Target, a HigA family addiction module antidote protein from Lactobacillales (possibly a single domain): MLHRENKIKEYHTSSAADLLKEVMDYYDITQKDLAARIGVSQKNISDILNRKRFLTEVLALRIEKIMGISSKLLLALDSNYKLNLAKANINN

Starting binder, a 115-residue nanobody: EVQLVESGGGLVQAGESLRLSCAASGSIDYFIFVGWYRQPPGKQREGVAAIIGGIEIQYAESVKGRFAISKANAKNTVYLQMNSLRPEDTAVYYCKVSVASKSYWGQGTQVTVSS

Co-folded model of the target and the binder:
């Protein structure tokens, strides 16, 4: 069990928002463009990118269809990120 | 703090090959994004090749089949193999890596392809 805490810490510094920002820059896709393509408001995209909201399964699948990023990876990044936040709060 | 140093650029003839290297000062196992970009003369910087989430490779349409991105984790180095080079591949090439909310860019290496 103790060995697994070290591996968990290695993933907890990145969220789906972090990866999404990089891939948007790679394809030169603006927040407005992404919002239009996946059918949500630009505010919704901004909130996701600033970690005010996290991806739903439906949005992750839509992002995968448009940008080619694995929805499974996106959801796992957010899950690990949220776990790391919860762990930090408990240990305080 | 990640420092990146690109190398391998130069002047070549159309049809020749070059291999670019991007040496990182830290372990590249943690990068959620590793990519090569290029900025052609007088144009905006554009994505060329990327490794996403450590496993998914994506290429710009203009370079598919000619360019190959790879990494050597033991050497903390990312590579871009560029084959069948064309004059329109002329650009400054940059590597970029990302972990968490931080991105790091190399200083760039010039690639010039003459006809």
């Amino acid at each position: 069990m103790l060995h697994r805490e070290n591996k968990i810490k290695e993933y907890h510094t990145s969220s789906a928002a972090d990866l999404l920002k990089e891939v948007m820059d790679y394809y030169d896709i603006t927040q407005k463009d992404l919002a239009a393509r996946i059918g949500v408001s630009q505010k919704n995209i901004s909130d996701i990118l600033n970690r005010k909201r996290f991806l739903t399964e439906v949005l992750a699948l839509r992002i995968e269809k448009i940008m080619g990023i694995s929805s499974k990876l996106l959801l796992a990044l957010d899950s690990n990120y949220k776990l790391n936040l919860a762990k930090a709060n408990i240990n305080n | 703090e990640v420092q990146l140093v690109e190398s391998g650029g130069g002047l070549v003839q159309a049809g020749e090959s070059l291999r670019l290297s991007c040496a990182a000062s830290g372990s590249i196992d943690y990068f959620i994004f590793v990519g090569w970009y290029r900025q052609p003369p007088g144009k905006q910087r554009e994505g060329v090749a990327a490794i996403i989430g450590g496993i998914e490779i994506q290429y710009a349409e203009s370079v598919k089949g000619r360019f190959a991105i790879s990494k050597a984790n033991a050497k903390n180095t990312v590579y871009l193999q560029m084959n069948s080079l064309r004059p329109e591949d002329t650009a400054v090439y940059y590597c970029k890596v990302s972990v968490a909310s931080k991105s790091y860019w190399g200083q760039g290496t010039q690639v010039t392809v003459s006809s």

The site on the target lay along a helical surface bearing nonpolar Leu19 and Val23, acidic Glu22 and Asp25, and aromatic Tyr26 and Tyr27. It also included the loops around target Ser14 and Ile69 and helical Leu73 and Leu77. In the starting binder, Phe33, Tyr37 and Ala50 surrounded target Tyr26, CDR2 reached the nonpolar residues, and CDR3 met the acidic pair.

All structures and outcomes were computed rather than measured, and real binding may differ. Numbering is sequential along each chain and follows no antibody scheme. Residues belong to the binder unless assigned to the target.

## Candidate 1: position 50

When Ala50 to Gly was introduced into the starting binder, predicted binding declined. The methyl group of this CDR2 alanine had rested against target Tyr26, and without it the complex could not be modelled reliably. Glycine may have left a gap beside the ring or loosened the backbone. Ala50 was kept.

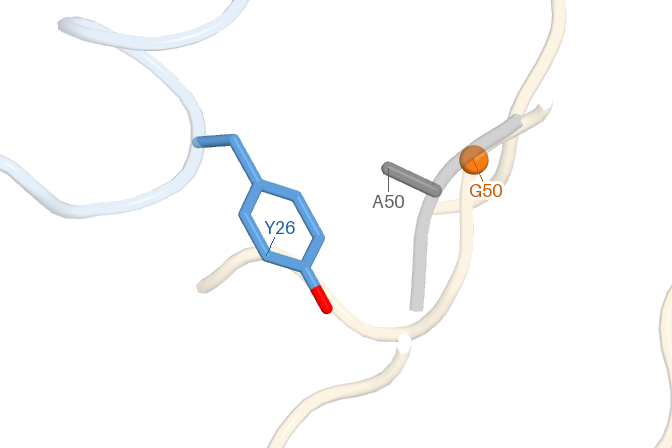
Ala50 to Gly beside target Tyr26, with the old side chain in gray, the new residue in orange and the target in blue. The close-ups each come from a single predicted structure, whose polar contacts are dashed; the text follows the consensus of the predictions, so the two can differ.

## Candidate 2: position 96

Against the running best, Lys96 to His likely tied on predicted binding. In CDR3, lysine had formed salt bridges with target Glu22 and Asp25, whereas the shorter, mostly neutral histidine only hydrogen-bonded to the former. Ser103 also lost its bond to that glutamate. A new backbone hydrogen bond from Ala60 to target Tyr26 may have compensated. Lys96 was retained.

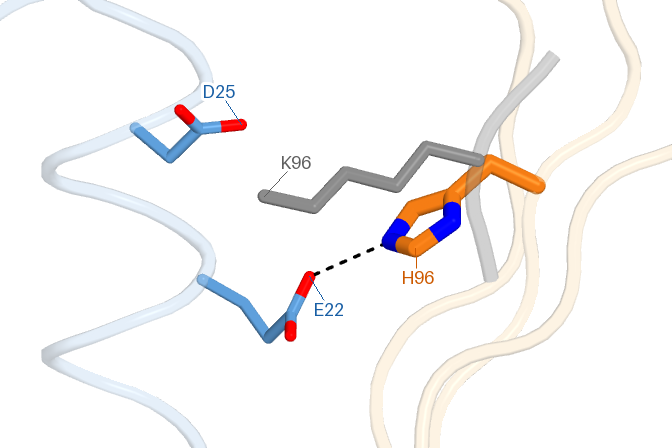
Lys96 to His with target Glu22 and Asp25.

## Candidate 3: positions 33 and 101

The binder carrying Phe33 to Met and Ser101 to Thr was predicted to fall far short of the running best. Phe33 in CDR1 had lain against target Glu22 and Tyr26, while Ser101 only grazed target Asp18 and Arg51. No dependable binding mode emerged. Exchanging a rigid ring for a flexible chain seemed the likelier cause, although neither replacement was tested alone. Both were dropped.

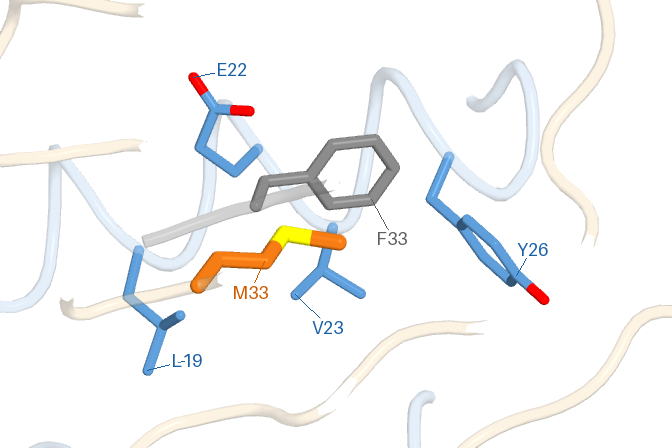
Phe33 to Met among target Leu19, Glu22, Val23 and Tyr26.

## Candidate 4: position 58

The assessment of Gln58 to Met was a probable gain in predicted affinity. This CDR2 glutamine had hydrogen-bonded to target Tyr26 and Tyr27. Methionine gave up those bonds and settled against both tyrosines and target Val23, suggesting that the patch suited a flexible nonpolar chain better than an amide. Ile52 also shifted from target Val23 to target Ile69, and Ala60 gained a backbone hydrogen bond to target Tyr26. This candidate became the running best.

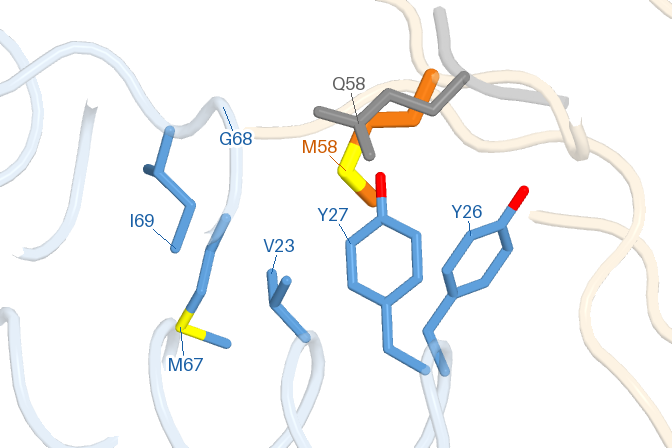
Gln58 to Met with target Val23, Tyr26, Tyr27 and the Met67–Ile69 segment.

## Candidate 5: positions 32 and 52

Given Ile32 to Val and Ile52 to Pro, binding was expected to be greatly diminished. Valine kept contact with target Ser14 and Leu19 while trading target Asp18 for Leu77. Ile52 had packed against target Leu19, Ile69 and Leu73, a surface that proline scarcely reached. Lost nonpolar contact and proline's backbone constraint were plausible causes, though the replacements were not separated. Neither was kept.

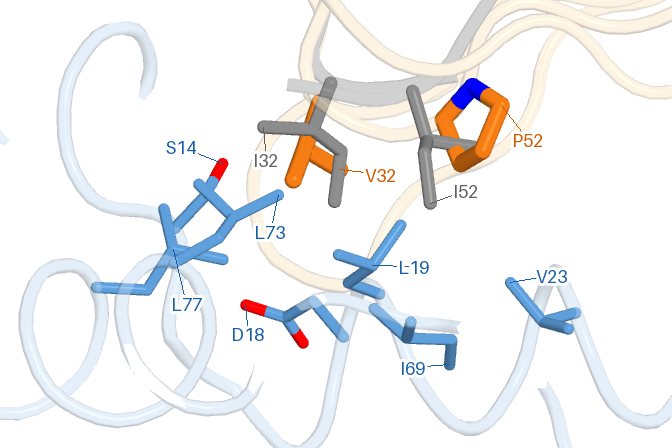
Ile32 to Val and Ile52 to Pro near target Ser14, Leu19, Ile69, Leu73 and Leu77.

## Candidate 6: position 54

For Gly54 to Asp, computed affinity went down. Neither residue made lasting contact with the target from this CDR2 position, so the contacts did not explain the loss. Gly54 stayed.

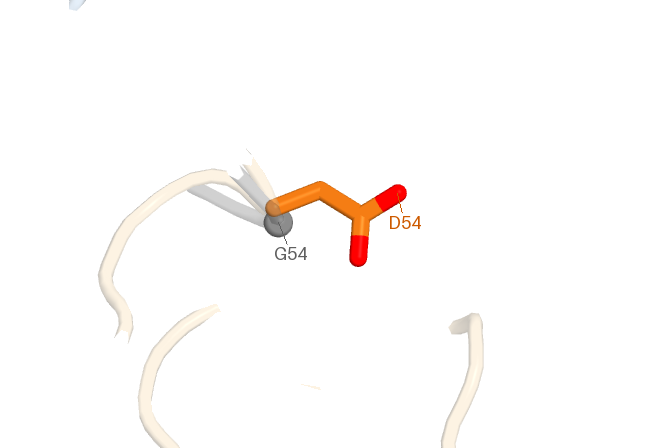
Gly54 to Asp, with no target residue near enough to draw.

## Candidate 7: positions 33 and 58

When Phe33 to Tyr and Met58 to Val were introduced into the running best, predicted binding declined sharply. Both original residues had pressed against target Tyr26, and the altered binder could not be placed with confidence. The added hydroxyl may have fitted poorly, or valine may have been too short to span target Val23, Tyr26 and Tyr27. The pair was discarded.

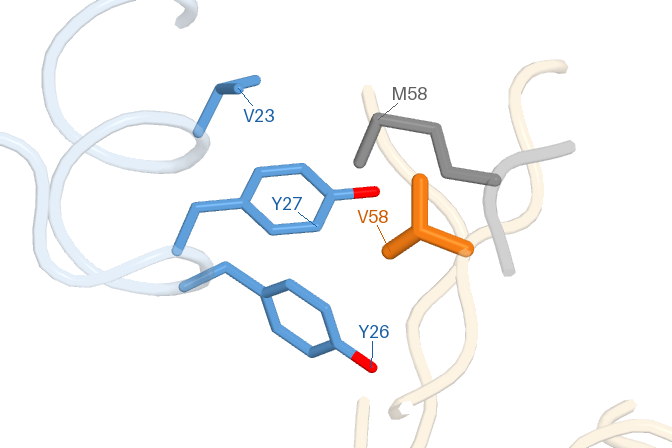
Met58 to Val beside target Val23, Tyr26 and Tyr27.

## Candidate 8: positions 56, 100 and 101

Against the running best, Glu56 to Gln, Ala100 to Asn and Ser101 to Gly together likely won on predicted binding. Glu56 in CDR2 had hydrogen-bonded to target Ser70. Glutamine bonded to the backbone of both target Gly68 and Ser70 and lay against the intervening Ile69, while Ile52 regained target Val23. An amide can donate as well as accept hydrogen bonds, which may have suited this loop better than a carboxylate.

In CDR3, Asn100 lost alanine's backbone bond to target Ser14, and position 101 still only brushed target Asp18. The Ala60 bond to target Tyr26 also disappeared. Although the contacts pointed to Gln56, its contribution was not isolated. All three replacements were carried forward.

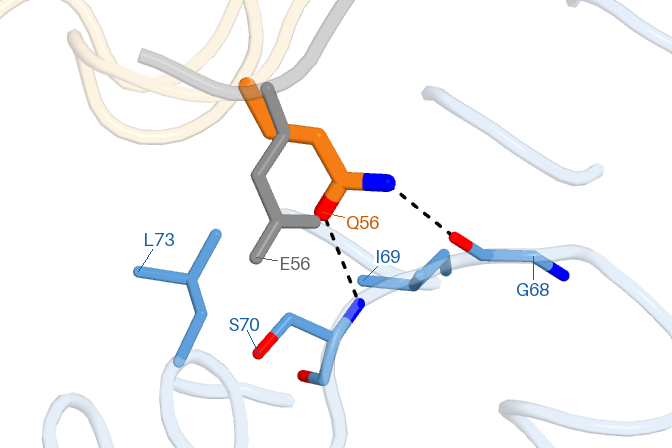
Glu56 to Gln with target Gly68, Ile69, Ser70 and Leu73.

## Candidate 9: positions 30 and 56

The binder carrying Tyr30 to Gly and Gln56 to Gly was predicted to underperform the running best by a wide margin. Removing these side chains ended a CDR1 contact with target Tyr11 and the CDR2 hold on the target's Gly68–Ser70 loop. Ile52 also withdrew from target Val23 and Leu73. Either removal, or the added flexibility, could have been responsible, and neither replacement was adopted.

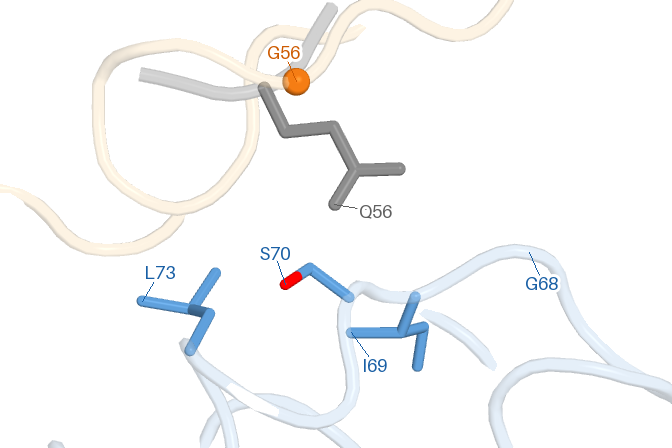
Gln56 to Gly with target Gly68, Ile69, Ser70 and Leu73.

## Candidate 10: position 29

The assessment of Asp29 to Ala was probably no real difference in predicted affinity. Consistent with this, neither residue engaged the target steadily from this CDR1 position. The running best was unchanged.

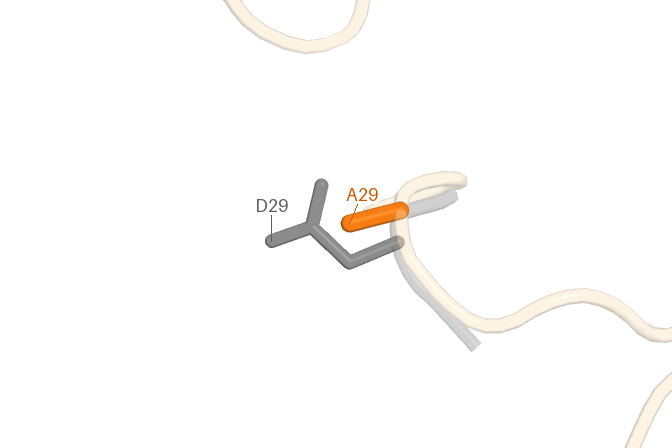
Asp29 to Ala, with no target residue in drawing range.

## Candidate 11: positions 56, 58 and 100

Given Gln56 to Glu, Met58 to Gln and Asn100 to Ala, much weaker binding was expected. These reversions restored hydrogen bonds to target Tyr26, Tyr27 and Ser14. However, position 56 lost target Gly68 and Ile69, position 58 lost target Val23, and Ile52 lost target Ile69 and Leu73. The recovered bonds apparently counted for less than the nonpolar packing and loop contacts. The reversions were rejected.

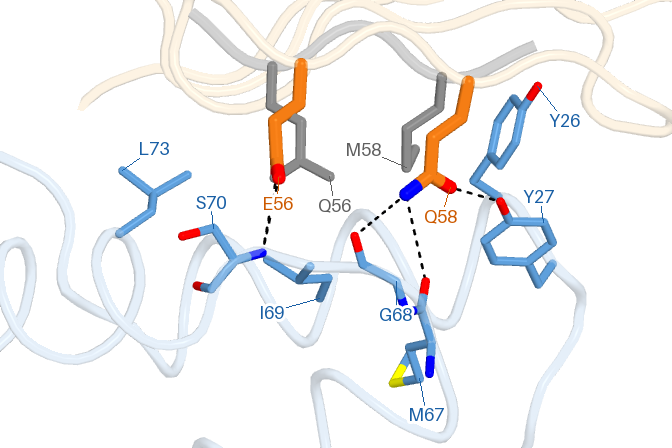
Met58 to Gln and Gln56 to Glu with target Tyr26, Tyr27, the Met67–Ser70 segment and Leu73.

## Candidate 12: positions 33 and 101

For Phe33 to Arg with Gly101 to Leu, computed affinity went steeply down. No trustworthy arrangement of the complex was obtained. Arginine put a charge where a ring had rested on target Glu22 and Tyr26, and any attraction to the glutamate was apparently insufficient. Leucine's bulk near target Asp18 may also have interfered. Neither was retained.

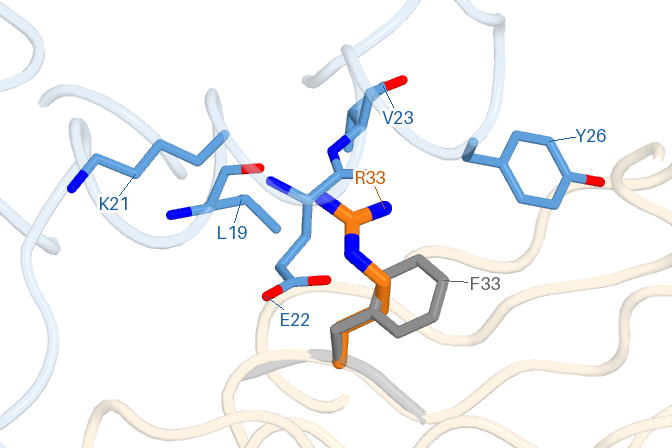
Phe33 to Arg, superimposed on the earlier design's pose, with target Leu19, Lys21, Glu22, Val23 and Tyr26.

## Candidate 13: positions 33 and 103

When Phe33 to Tyr and Ser103 to Asp were introduced, predicted binding fell far below that of the running best. The binder's placement became uncertain. Ser103 in CDR3 had hydrogen-bonded to target Glu22, which aspartate would tend to repel. Tyr33 had also appeared in an earlier large loss, so either replacement could have contributed. Both were set aside.

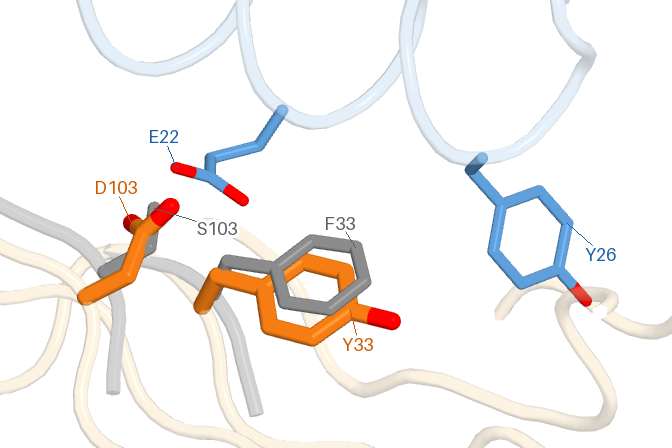
Phe33 to Tyr and Ser103 to Asp with target Glu22 and Tyr26.

## Candidate 14: positions 32, 96 and 100

Against the running best, Ile32 to Tyr, Lys96 to Leu and Asn100 to Phe likely lost heavily on predicted binding. No reliable complex emerged. Leucine could not reproduce the salt bridges to target Glu22 and Asp25, and the two new rings may have crowded the surface around target Ser14. The causes could not be separated, and the set was discarded.

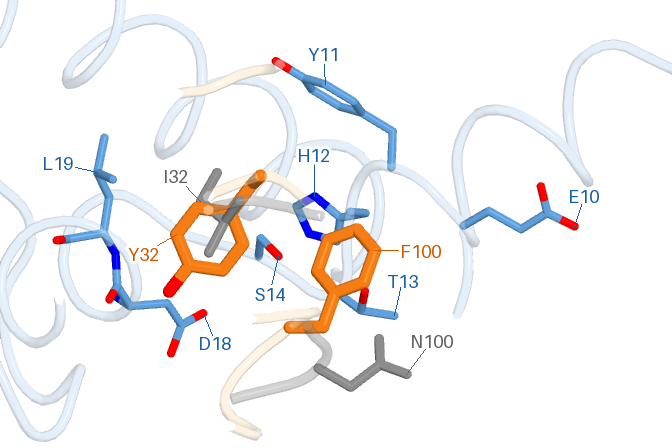
Ile32 to Tyr and Asn100 to Phe, superimposed on the earlier design's pose, with target Glu10–Ser14, Asp18 and Leu19.

## Candidate 15: positions 50, 53 and 98

The binder carrying Ala50 to Val, Gly53 to Tyr and Ser98 to Arg was predicted to bind far less well than the running best. It nevertheless gained contacts: Tyr53 covered target Leu73 and Leu77, and Arg98 replaced a hydrogen bond to target Glu22 with salt bridges to target Asp18 and Glu22. But arginine also approached the like charge of target Lys21. Val50 still met target Tyr26, while Phe33 lost that contact and Tyr37 lost its hydrogen bonds to target Asp25 and Tyr26. The added bulk may have disturbed the central fit. None was kept.

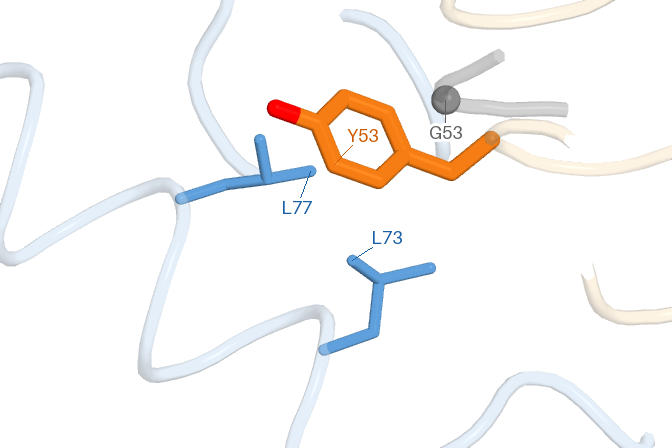
Gly53 to Tyr with target Leu73 and Leu77.

## Candidate 16: position 54

The assessment of Gly54 to Asp, now in the binder from candidate 8, was probably no real change in predicted affinity. Where glycine had no stable contact, aspartate this time formed a salt bridge with target Lys9. This may have offset whatever cost it carried earlier. Gly54 remained.

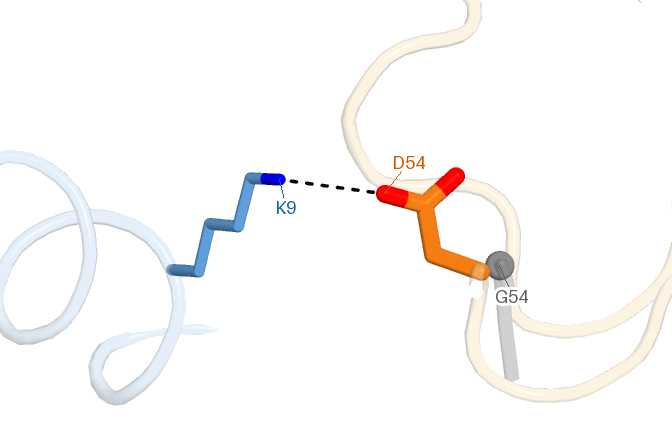
Gly54 to Asp with target Lys9.

## Candidate 17: positions 52 and 103

Given Ile52 to Leu and Ser103 to Arg, binding was expected to improve. Leucine stayed against target Leu19, Val23 and Ile69 but released target Leu73. Where serine had hydrogen-bonded to target Glu22, arginine formed a salt bridge and lay along both that residue and target Asp25. Tyr37 lost its bond to the backbone of target Tyr26. A long cationic chain plausibly suited the acidic patch, though leucine may have contributed too. Both entered the running best.

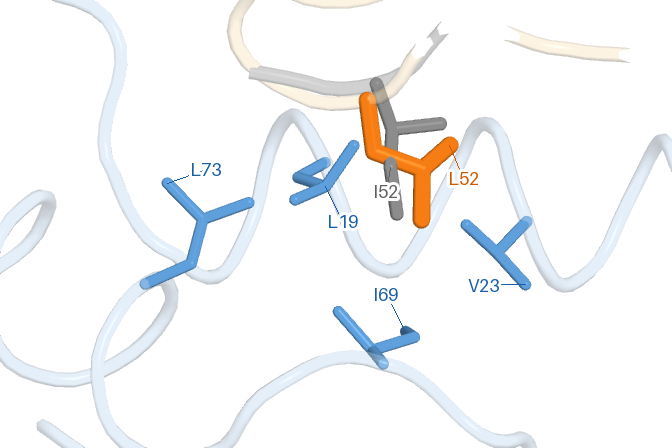
Ile52 to Leu among target Leu19, Val23, Ile69 and Leu73.

## Candidate 18: positions 34, 54 and 102

For Val34 to Ala, Gly54 to Asp and Lys102 to Gln, computed affinity went down. None of these positions, one in each CDR, held a steady target contact before or after, so the effect was probably indirect. Among other shifts, Tyr37 lost its bond to target Asp25 and Leu52 left target Ile69, while Asn100 gained a backbone bond to target Ser14. The set was not adopted.

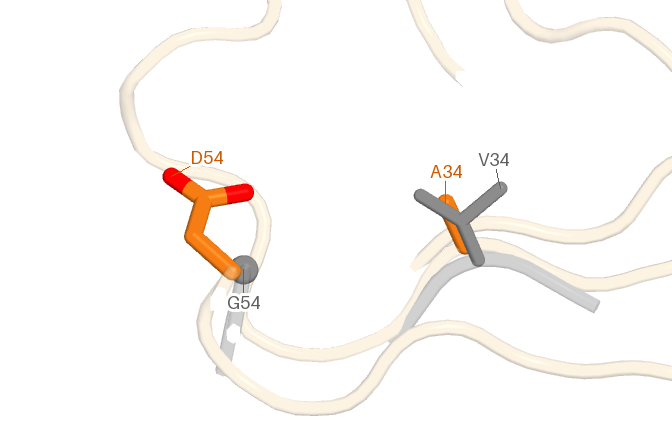
Gly54 to Asp and Val34 to Ala, with no target residue close enough to show.

## Candidate 19: positions 29, 57 and 102

When Asp29 to Ala, Ile57 to Leu and Lys102 to Gln were introduced, predicted binding held steady. Neither the old nor the new residues at these CDR positions touched the target consistently, and the running best stood.

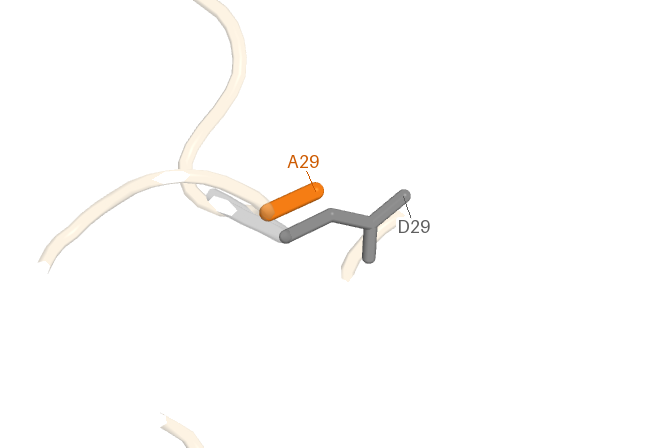
Asp29 to Ala, with no target residue near enough to appear.

## Overall design and target preferences

The best design was candidate 17: EVQLVESGGGLVQAGESLRLSCAASGSIDYFIFVGWYRQPPGKQREGVAAILGGIQIMYAESVKGRFAISKANAKNTVYLQMNSLRPEDTAVYYCKVSVNGKRYWGQGTQVTVSS

It carried Ile52 to Leu, Glu56 to Gln, Gln58 to Met, Ala100 to Asn, Ser101 to Gly and Ser103 to Arg. Its predicted binding was far better than that of the starting binder, and its interface was modelled with confidence.

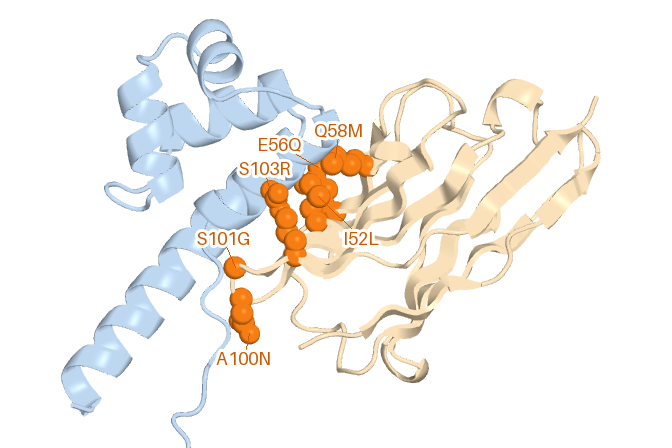
The whole final complex, with the target in pale blue, the binder in pale orange and side chains that differ from the start as orange spheres.

The predictions favored a close fit around target Tyr26, supplied by Phe33, Tyr37 and a small Ala50, with backbone hydrogen bonds from framework Val48, Ala49 and Ala60. Beside it, they favored nonpolar side chains: methionine at 58 against target Val23, Tyr26 and Tyr27, and leucine or isoleucine at 52 against target Leu19, Val23 and Ile69. The preferred designs also offered an amide at 56 to the target's Gly68–Ser70 backbone, and met the acidic patch of target Glu22 and Asp25 with cationic Lys96 and Arg103 and hydrogen-bonding Ser98. Of the gains, only that of Met58 was established by a single replacement.

The predictions disfavored glycine at 50 and every candidate that replaced Phe33, although that position was never varied alone. Combinations containing proline at 52, glycine at 56, leucine at 96, aspartate at 103 or several bulkier interface residues also fared poorly. Replacements away from the interface brought no predicted gain, and extra peripheral contacts did not appear to make up for a disturbed fit around target Tyr26.